A surface that mixes aromatic rings and small nonpolar side chains with lysines and arginines poses a problem of chemical matching. A binder must cover the nonpolar patches without stripping water from charged groups and leaving them unpartnered. Here that surface belongs to a DUF3788 domain-containing protein from Bacteroidota, and the binder is a helical miniprotein of 63 residues.

Target sequence: MDDISVFTDKTIIPDEETLSSGIGDTYPLWNDIKSYVYEHYPKATEEWKYPGAKYGWSFRVKDKKRVIIYLLPRENYFLAAMVFSPKATEMVLESPITDIIKDELRAARPYAEGRGIRIPVKNQKDVKDIKLLIDIKLAH

Starting binder: RTLLEEIYDMIIDVALFDPGLTLEQMVPPLRAMIERQKGKDVADRFSDAELLQMIKNYPLDGQ

Structure prediction before any mutation:
């Protein structure tokens, strides 16, 4: 029932050791995704945010105007979340990405800024599609 | 950054963190985020109807 960060204490910003303990064996995948964003957009910045007790700590990599990708820690895995403009949505639907992700994007509620999806990251195969999504996000 | 831009970021946060909410159900957590991040005085400037309209029409000023 609870779709909440594994890190719930607002007084403790997660460090690398805490992150590694919380998301377990997926920690190298988190770092791989983060490094990919920086390799393709070196001016990116990152931050932990605590939006409220209902959600707990979330992580984001951003440029000056927008979040590029959200990384939402869970117990022994994490969610990668991204928002796609209408144009970027069209590009994702036309790309060779897995149909599961396309179906989630089609089902997502459109807001004026676009639509968001959340992808569980549990093993290496999940990372390939996220990198393609990052490419599409950064192109638009 | 303008207050409207920050509120729109909070709308996206609610949508990503609670994807099953109706638009009406997004209003209470949005108000809570505004209060937490900007203060009660800022949150009190908006009626529930105004927040719902922001959720439906983001961005309001073409930002």
């Amino acid at each position: 029932m609870d779709d909440i960060s594994v890190f719930t204490d607002k007084t403790i910003i997660p460090d690398e050791e805490t992150l590694s303990s919380g998301i377990g064996d997926t920690y190298p995948l988190w770092n791989d995704i983060k490094s990919y964003v920086y390799e393709h957009y070196p001016k990116a910045t990152e931050e932990w945010k605590y939006p409220g007790a209902k959600y707990g700590w979330s992580f984001r990599v951003k440029d000056k105007k927008r979040v590029i990708i959200y990384l939402l820690p869970r117990e022994n895995y994490f969610l990668a979340a991204m928002v796609f403009s209408p144009k970027a949505t069209e590009m994702v639907l036309e790309s060779p990405i897995t149909d599961i992700i396309k179906d989630e994007l089609r089902a997502a509620r459109p807001y004026a800024e676009g639509r968001g999806i959340r992808i569980p990251v549990k093993n290496q195969k999940d990372v390939k599609d996220i990198k393609l999504l990052i490419d599409i996000k950064l192109a638009h | 950054r303008t207050l409207l831009e920050e509120i729109y970021d909070m709308i996206i946060d609610v949508a990503l963190f609670d994807p099953g909410l109706t638009l009406e159900q997004m209003v209470p957590p949005l108000r809570a985020m505004i209060e937490r991040q900007k203060g009660k005085d800022v949150a009190d400037r908006f009626s529930d109807a105004e927040l719902l309209q922001m959720i439906k029409n983001y961005p309001l000023d073409g930002q």

All structures and outcomes below are computational predictions, untested by experiment. Each mutant is made from the best design so far, the incumbent, and is compared with it.

## Mutant 1: M33->R

Binder M33, in helix 2, rests against target P51 and Y55. Replacing it with arginine is predicted to diminish binding. The mutant cannot be placed reliably on the target, so its contacts are unknown. A reasonable inference is that a charged group suits these rings less well than nonpolar methionine does. The starting design remains the incumbent.

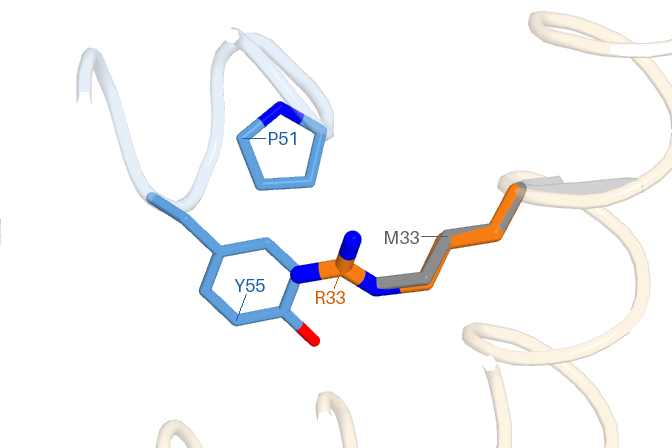
M33->R beside target P51 and Y55, with the mutant laid onto the earlier pose; the old side chain is gray, the new one orange and target residues blue. The close-ups each come from a single predicted structure, whose polar contacts are dashed; the text counts only contacts that most of the models share.

## Mutant 2: R36->E

Also in helix 2, binder R36 only grazes the target loop at Y50, P51 and G52. Reversing its charge brings a large predicted gain. E36 forms a salt bridge with target K10 and settles against that loop, while binder F17 picks up contact with target Y70. Glutamate probably turns repulsion from the lysine into attraction, letting the helix sit more snugly. This mutant becomes the incumbent.

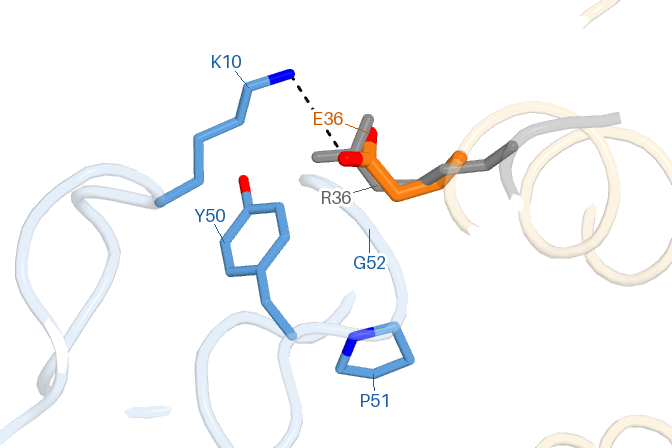
R36->E with target K10, Y50, P51 and G52.

## Mutant 3: N57->D

Binder N57, in helix 4, has no persistent contact with the target. With aspartate here, predicted binding is unchanged. The new carboxylate finds no partner either, and the substitution is not kept.

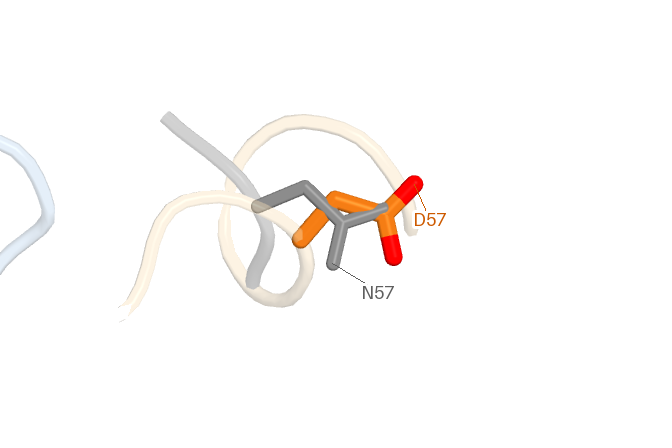
N57->D, with no target residue near enough to draw.

## Mutant 4: E36->D

Binder E36 pairs with target K10 and lies along Y50, P51 and G52. Shortening it to aspartate is computed to be unfavorable. D36 keeps the salt bridge but loses the close fit against the loop. Charge alone therefore seems insufficient: glutamate's extra methylene probably lets it serve both purposes. E36 stays.

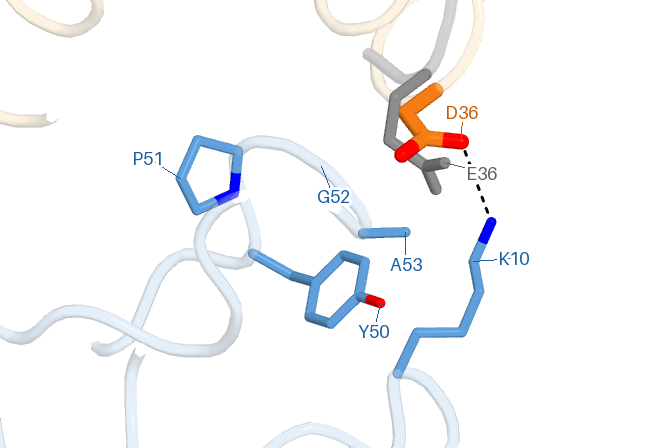
E36->D with target K10 and the loop from Y50 to A53.

## Mutant 5: D18->E

In the loop after helix 1, binder D18 makes a salt bridge with target K54 and both touches and hydrogen bonds to Y55. Lengthening it to glutamate has no clear predicted effect. E18 preserves these interactions and also lies against K54, while binder F17 loses contact with target Y70. Either acid apparently reaches the same partners, and D18 is retained.

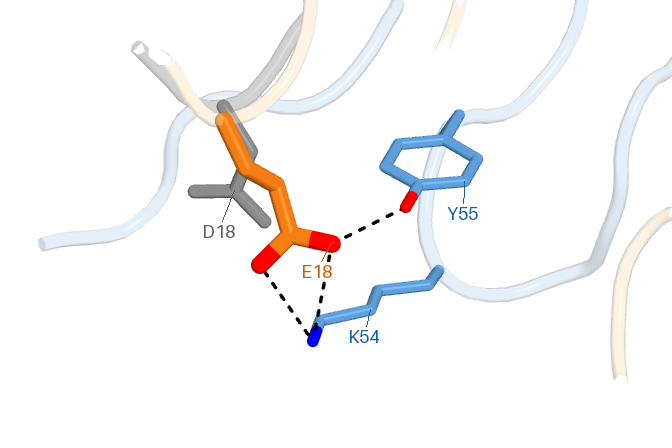
D18->E with target K54 and Y55.

## Mutant 6: T22->S

Binder T22, a loop residue, brushes target R109. When serine takes its place, the modelled interface holds steady. S22 makes the same glancing contact, suggesting that threonine's methyl group contributes little. The incumbent stands.

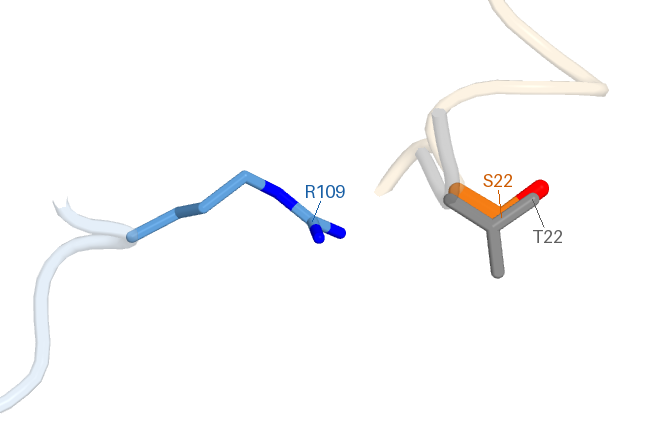
T22->S beside target R109.

## Mutant 7: Q63->N

The binder's C-terminal Q63 has only marginal contact with target S85 and H140. Exchanging it for asparagine is computed to be neutral. N63 skims target P110 instead, as might be expected of a loosely held chain end, and is not adopted.

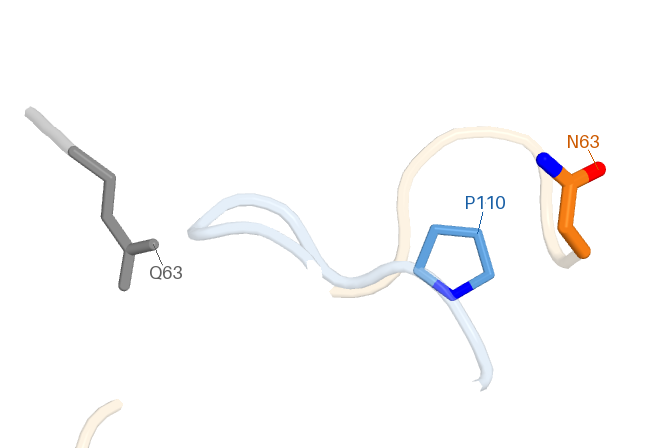
Q63->N near target P110, with the old binder laid onto the new pose.

## Mutant 8: D13->H

From helix 1, binder D13 forms a salt bridge with target R60 and a hydrogen bond with Y70, both on the target's strands. Histidine at this position causes a large predicted loss. H13 scarcely reaches either partner, and binder F17 loses contact with target S58 and Y70. A bulkier, mostly neutral ring probably cannot replace a carboxylate that satisfies both an arginine and a hydroxyl. D13 stays.

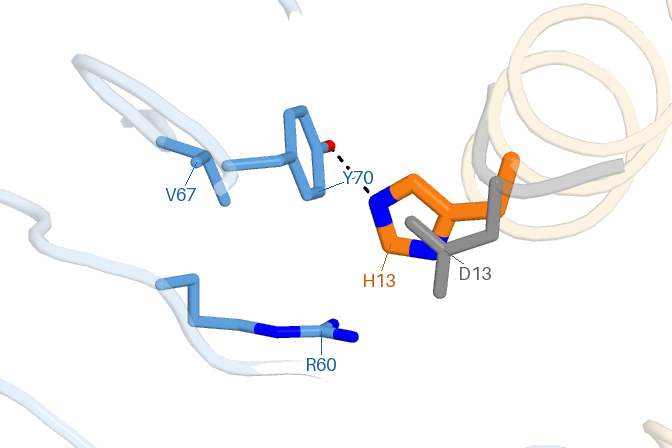
D13->H with target R60, V67 and Y70.

## Mutant 9: F17->Y

Binder F17, in helix 1, nestles among target P51, Y55, S58, Y70 and L72, and its backbone hydrogen bonds to R118. Adding a hydroxyl to make tyrosine leaves predicted binding about the same. Y17 gains hydrogen bonds to target S58 and R60 and keeps the other contacts except that with Y70. The new bonds may merely repay the cost of removing water from the hydroxyl. F17 is retained.

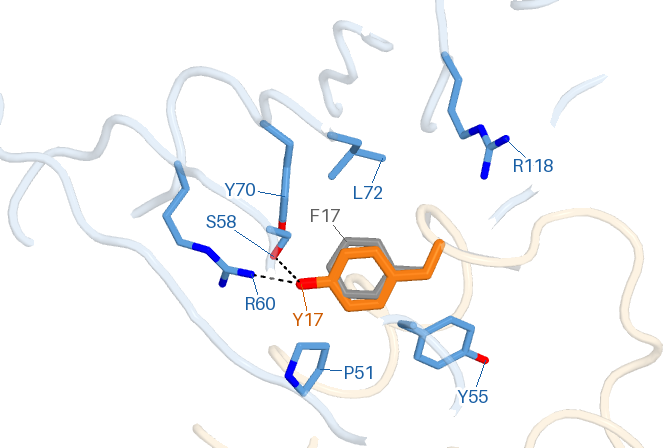
F17->Y among target P51, Y55, S58, R60, Y70, L72 and R118.

## Mutant 10: E50->D

Binder E50, in helix 4, does not consistently touch the target. Shortening it to aspartate yields neither a predicted gain nor a loss. D50 also stays clear of the interface, and the incumbent is kept.

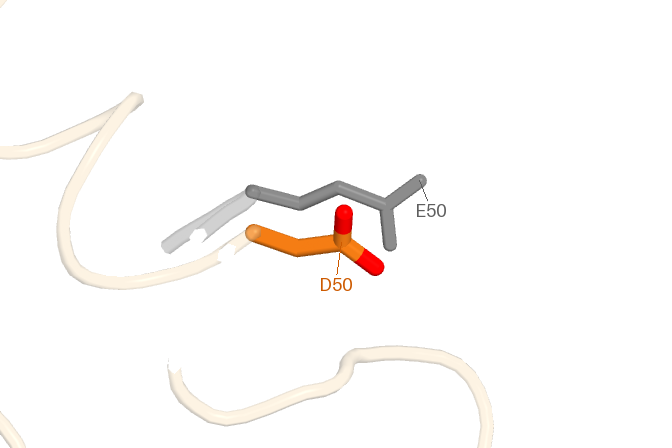
E50->D, with no target residue within drawing range.

## Mutant 11: P59->S

Binder P59 follows helix 4 and makes only faint contact with target A112. With serine in its place, the modelled interface improves greatly. S59 lies against target Y111, and neighboring binder Y58 gains a backbone-to-backbone hydrogen bond with A112. Binder I12 now touches target E113, although binder D9 also comes close to that like charge.

Proline restricts the backbone, so its removal plausibly lets this segment fit along the target loop. The benefit may owe more to losing proline than to gaining serine, but no other replacement tests this. The mutant, carrying E36 and S59, becomes the incumbent.

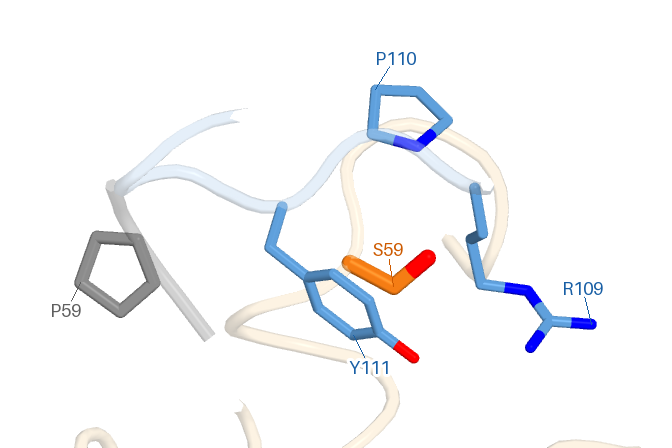
P59->S with target R109, P110 and Y111, with the old binder laid onto the new pose.

## Mutant 12: D18->E

In the new incumbent, binder D18 still engages target K54 and Y55. Glutamate again leaves predicted binding unchanged. E18 keeps the salt bridge and hydrogen bond and adds contact along K54, while binder P29 loses touch with target Y55. Tolerance of either acid thus holds in both backgrounds, and D18 stays.

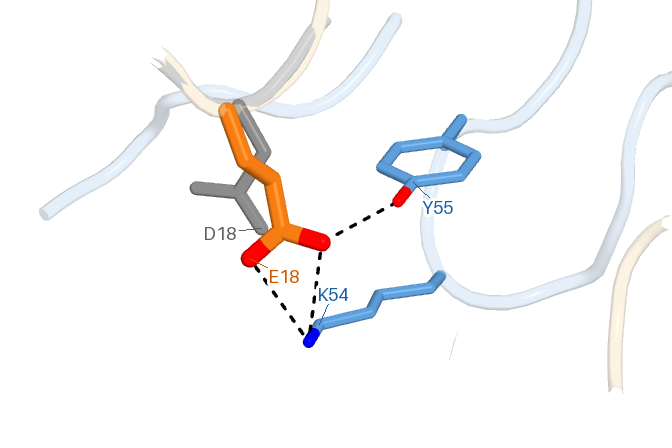
D18->E in the S59 background, with target K54 and Y55.

## Mutant 13: T22->S

Binder T22 still sits at the fringe of target R109. Serine in this background makes no appreciable difference to predicted binding. Its contact is just as slight, and the substitution is set aside.

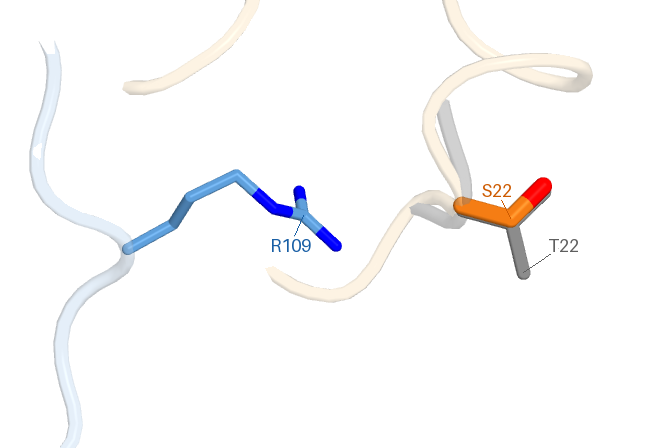
T22->S in the S59 background, beside target R109.

## Mutant 14: D48->N

Binder D48, in helix 4, lacks a regular partner on the target. Neutralizing it to asparagine leaves the modelled interface no better or worse. N48 makes no lasting contact either, so the charge is probably too remote to matter. D48 is retained.

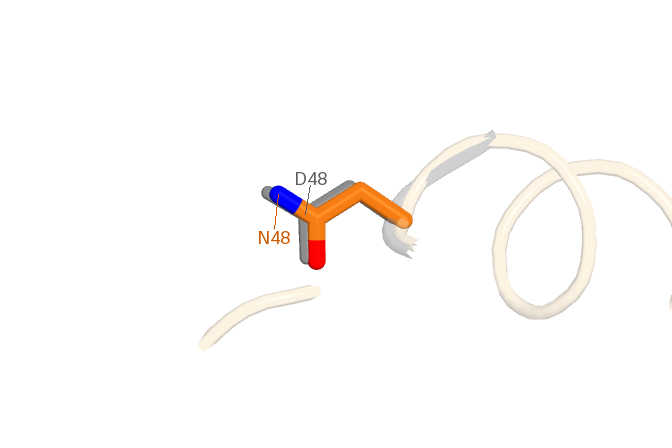
D48->N, with no target residue close enough to show.

## Mutant 15: N57->D

Binder N57 remains out of steady contact, although nearby Y58 and S59 engage the target. Aspartate is once more computed to be neutral. D57 gains no partner despite its neighbors' involvement, and the incumbent stands.

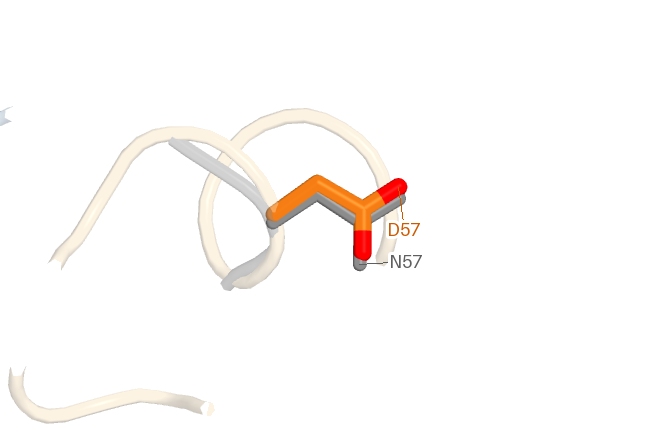
N57->D in the S59 background, with no target residue near enough to draw.

## Mutant 16: L16->Y

Binder L16, in helix 1, fits against target Y70, A81, V83 and G116, with its backbone hydrogen bonded to R118. Tyrosine here is predicted to diminish binding sharply. Y16 keeps V83, G116 and the backbone bond but loses Y70 and A81. Elsewhere, binder D9 and I12 lose their proximity to target E113, and binder Q37 loses a hydrogen bond to the backbone of target Y50. The long, rigid ring probably cannot enter the recess that leucine fills, and so disturbs the wider fit. L16 stays.

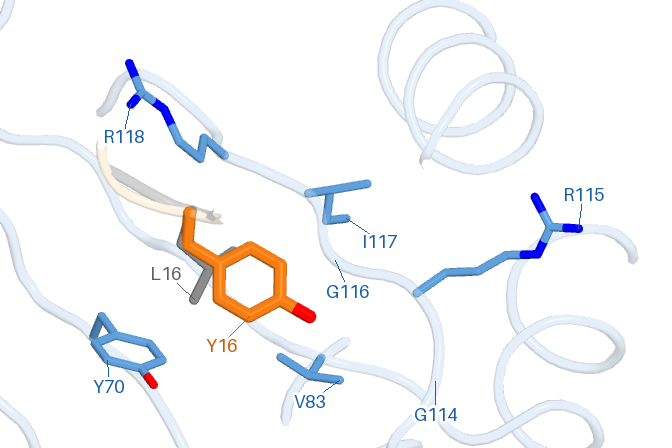
L16->Y with target Y70, V83 and the segment from G114 to R118.

## Mutant 17: M54->I

Binder M54, in helix 4, makes no sustained contact with the target. On substitution with isoleucine, predicted binding is essentially unchanged. I54 likewise stays off the interface, and binder Y58 loses its packing against target E113 at no evident cost. M54 is retained.

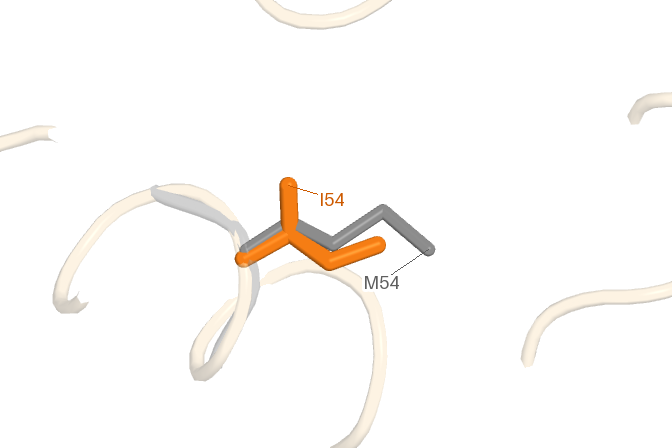
M54->I, with no target residue within drawing range.

## Mutant 18: S47->T

Binder S47 occupies a loop with no stable target contact. The change to threonine has no discernible predicted effect. The added methyl group finds nothing on the target to rest against, and the incumbent is kept.

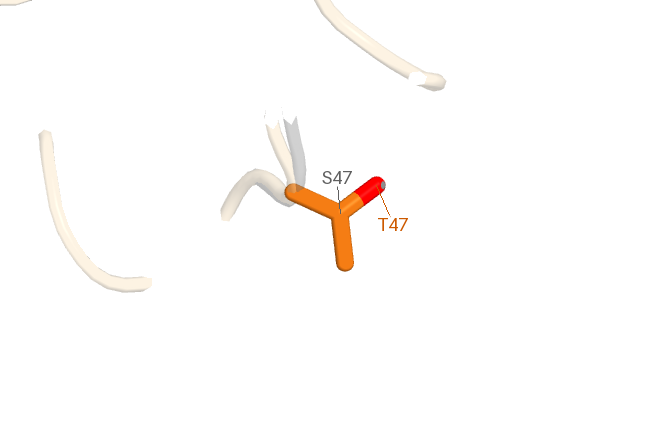
S47->T, with no target residue close enough to show.

## Mutant 19: E36->K

Binder E36 still bridges to target K10 and covers Y50, P51 and G52. When lysine replaces it, the modelled interface deteriorates. K36 has no salt bridge and only skims Y50 and P51, while binder Q37 trades its hydrogen bond to the backbone of target Y50 for one to K49. As with the original arginine, a positive charge near K10 is the likely liability. E36 stays.

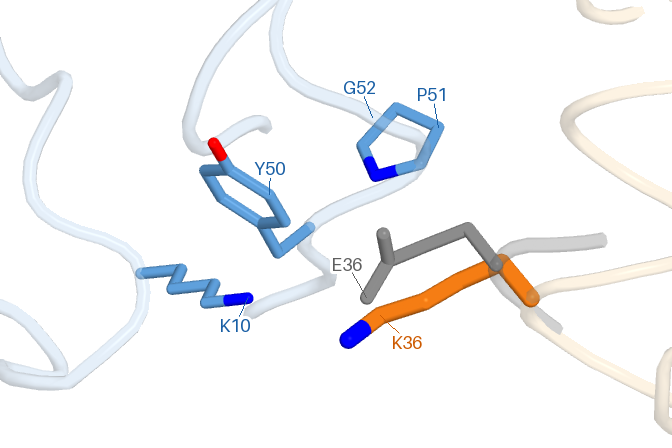
E36->K with target K10, Y50, P51 and G52.

## The resulting design

The best design carries R36->E and P59->S. It shows a large predicted gain over the start, and its interface is modelled with confidence.

Final binder: RTLLEEIYDMIIDVALFDPGLTLEQMVPPLRAMIEEQKGKDVADRFSDAELLQMIKNYSLDGQ

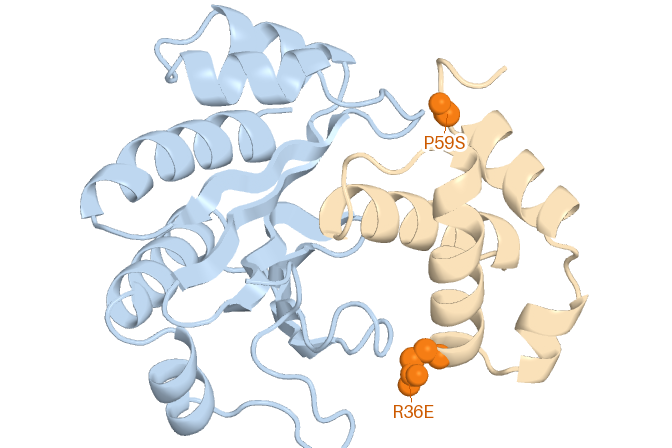
The final complex, with the target pale blue, the binder pale orange and the side chains that differ from the start as orange spheres.

## What this target wants

The predictions favor a nonpolar center flanked by well-placed acids. Binder position 16 suits a compact aliphatic side chain such as leucine, against target Y70, A81 and V83. Position 17 accepts phenylalanine or tyrosine, and position 33 suits methionine against target P51 and Y55. Around these, aspartate at 13 pairs with target R60 and Y70, either acid at 18 meets K54, and glutamate at 36 both reaches K10 and covers the Y50 to G52 loop.

Serine at 59 is favored over proline, probably because it frees the binder's tail to follow target R109 to E113. In the final model, binder Y58 and L60 form backbone hydrogen bonds along this stretch, and D61 makes a salt bridge with target R109.

The predictions argue against tyrosine at 16, histidine at 13, arginine at 33, and a positive charge or a shortened acid at 36. The modest substitutions tried at peripheral positions 22, 47, 48, 50, 54, 57 and 63 offer no predicted advantage.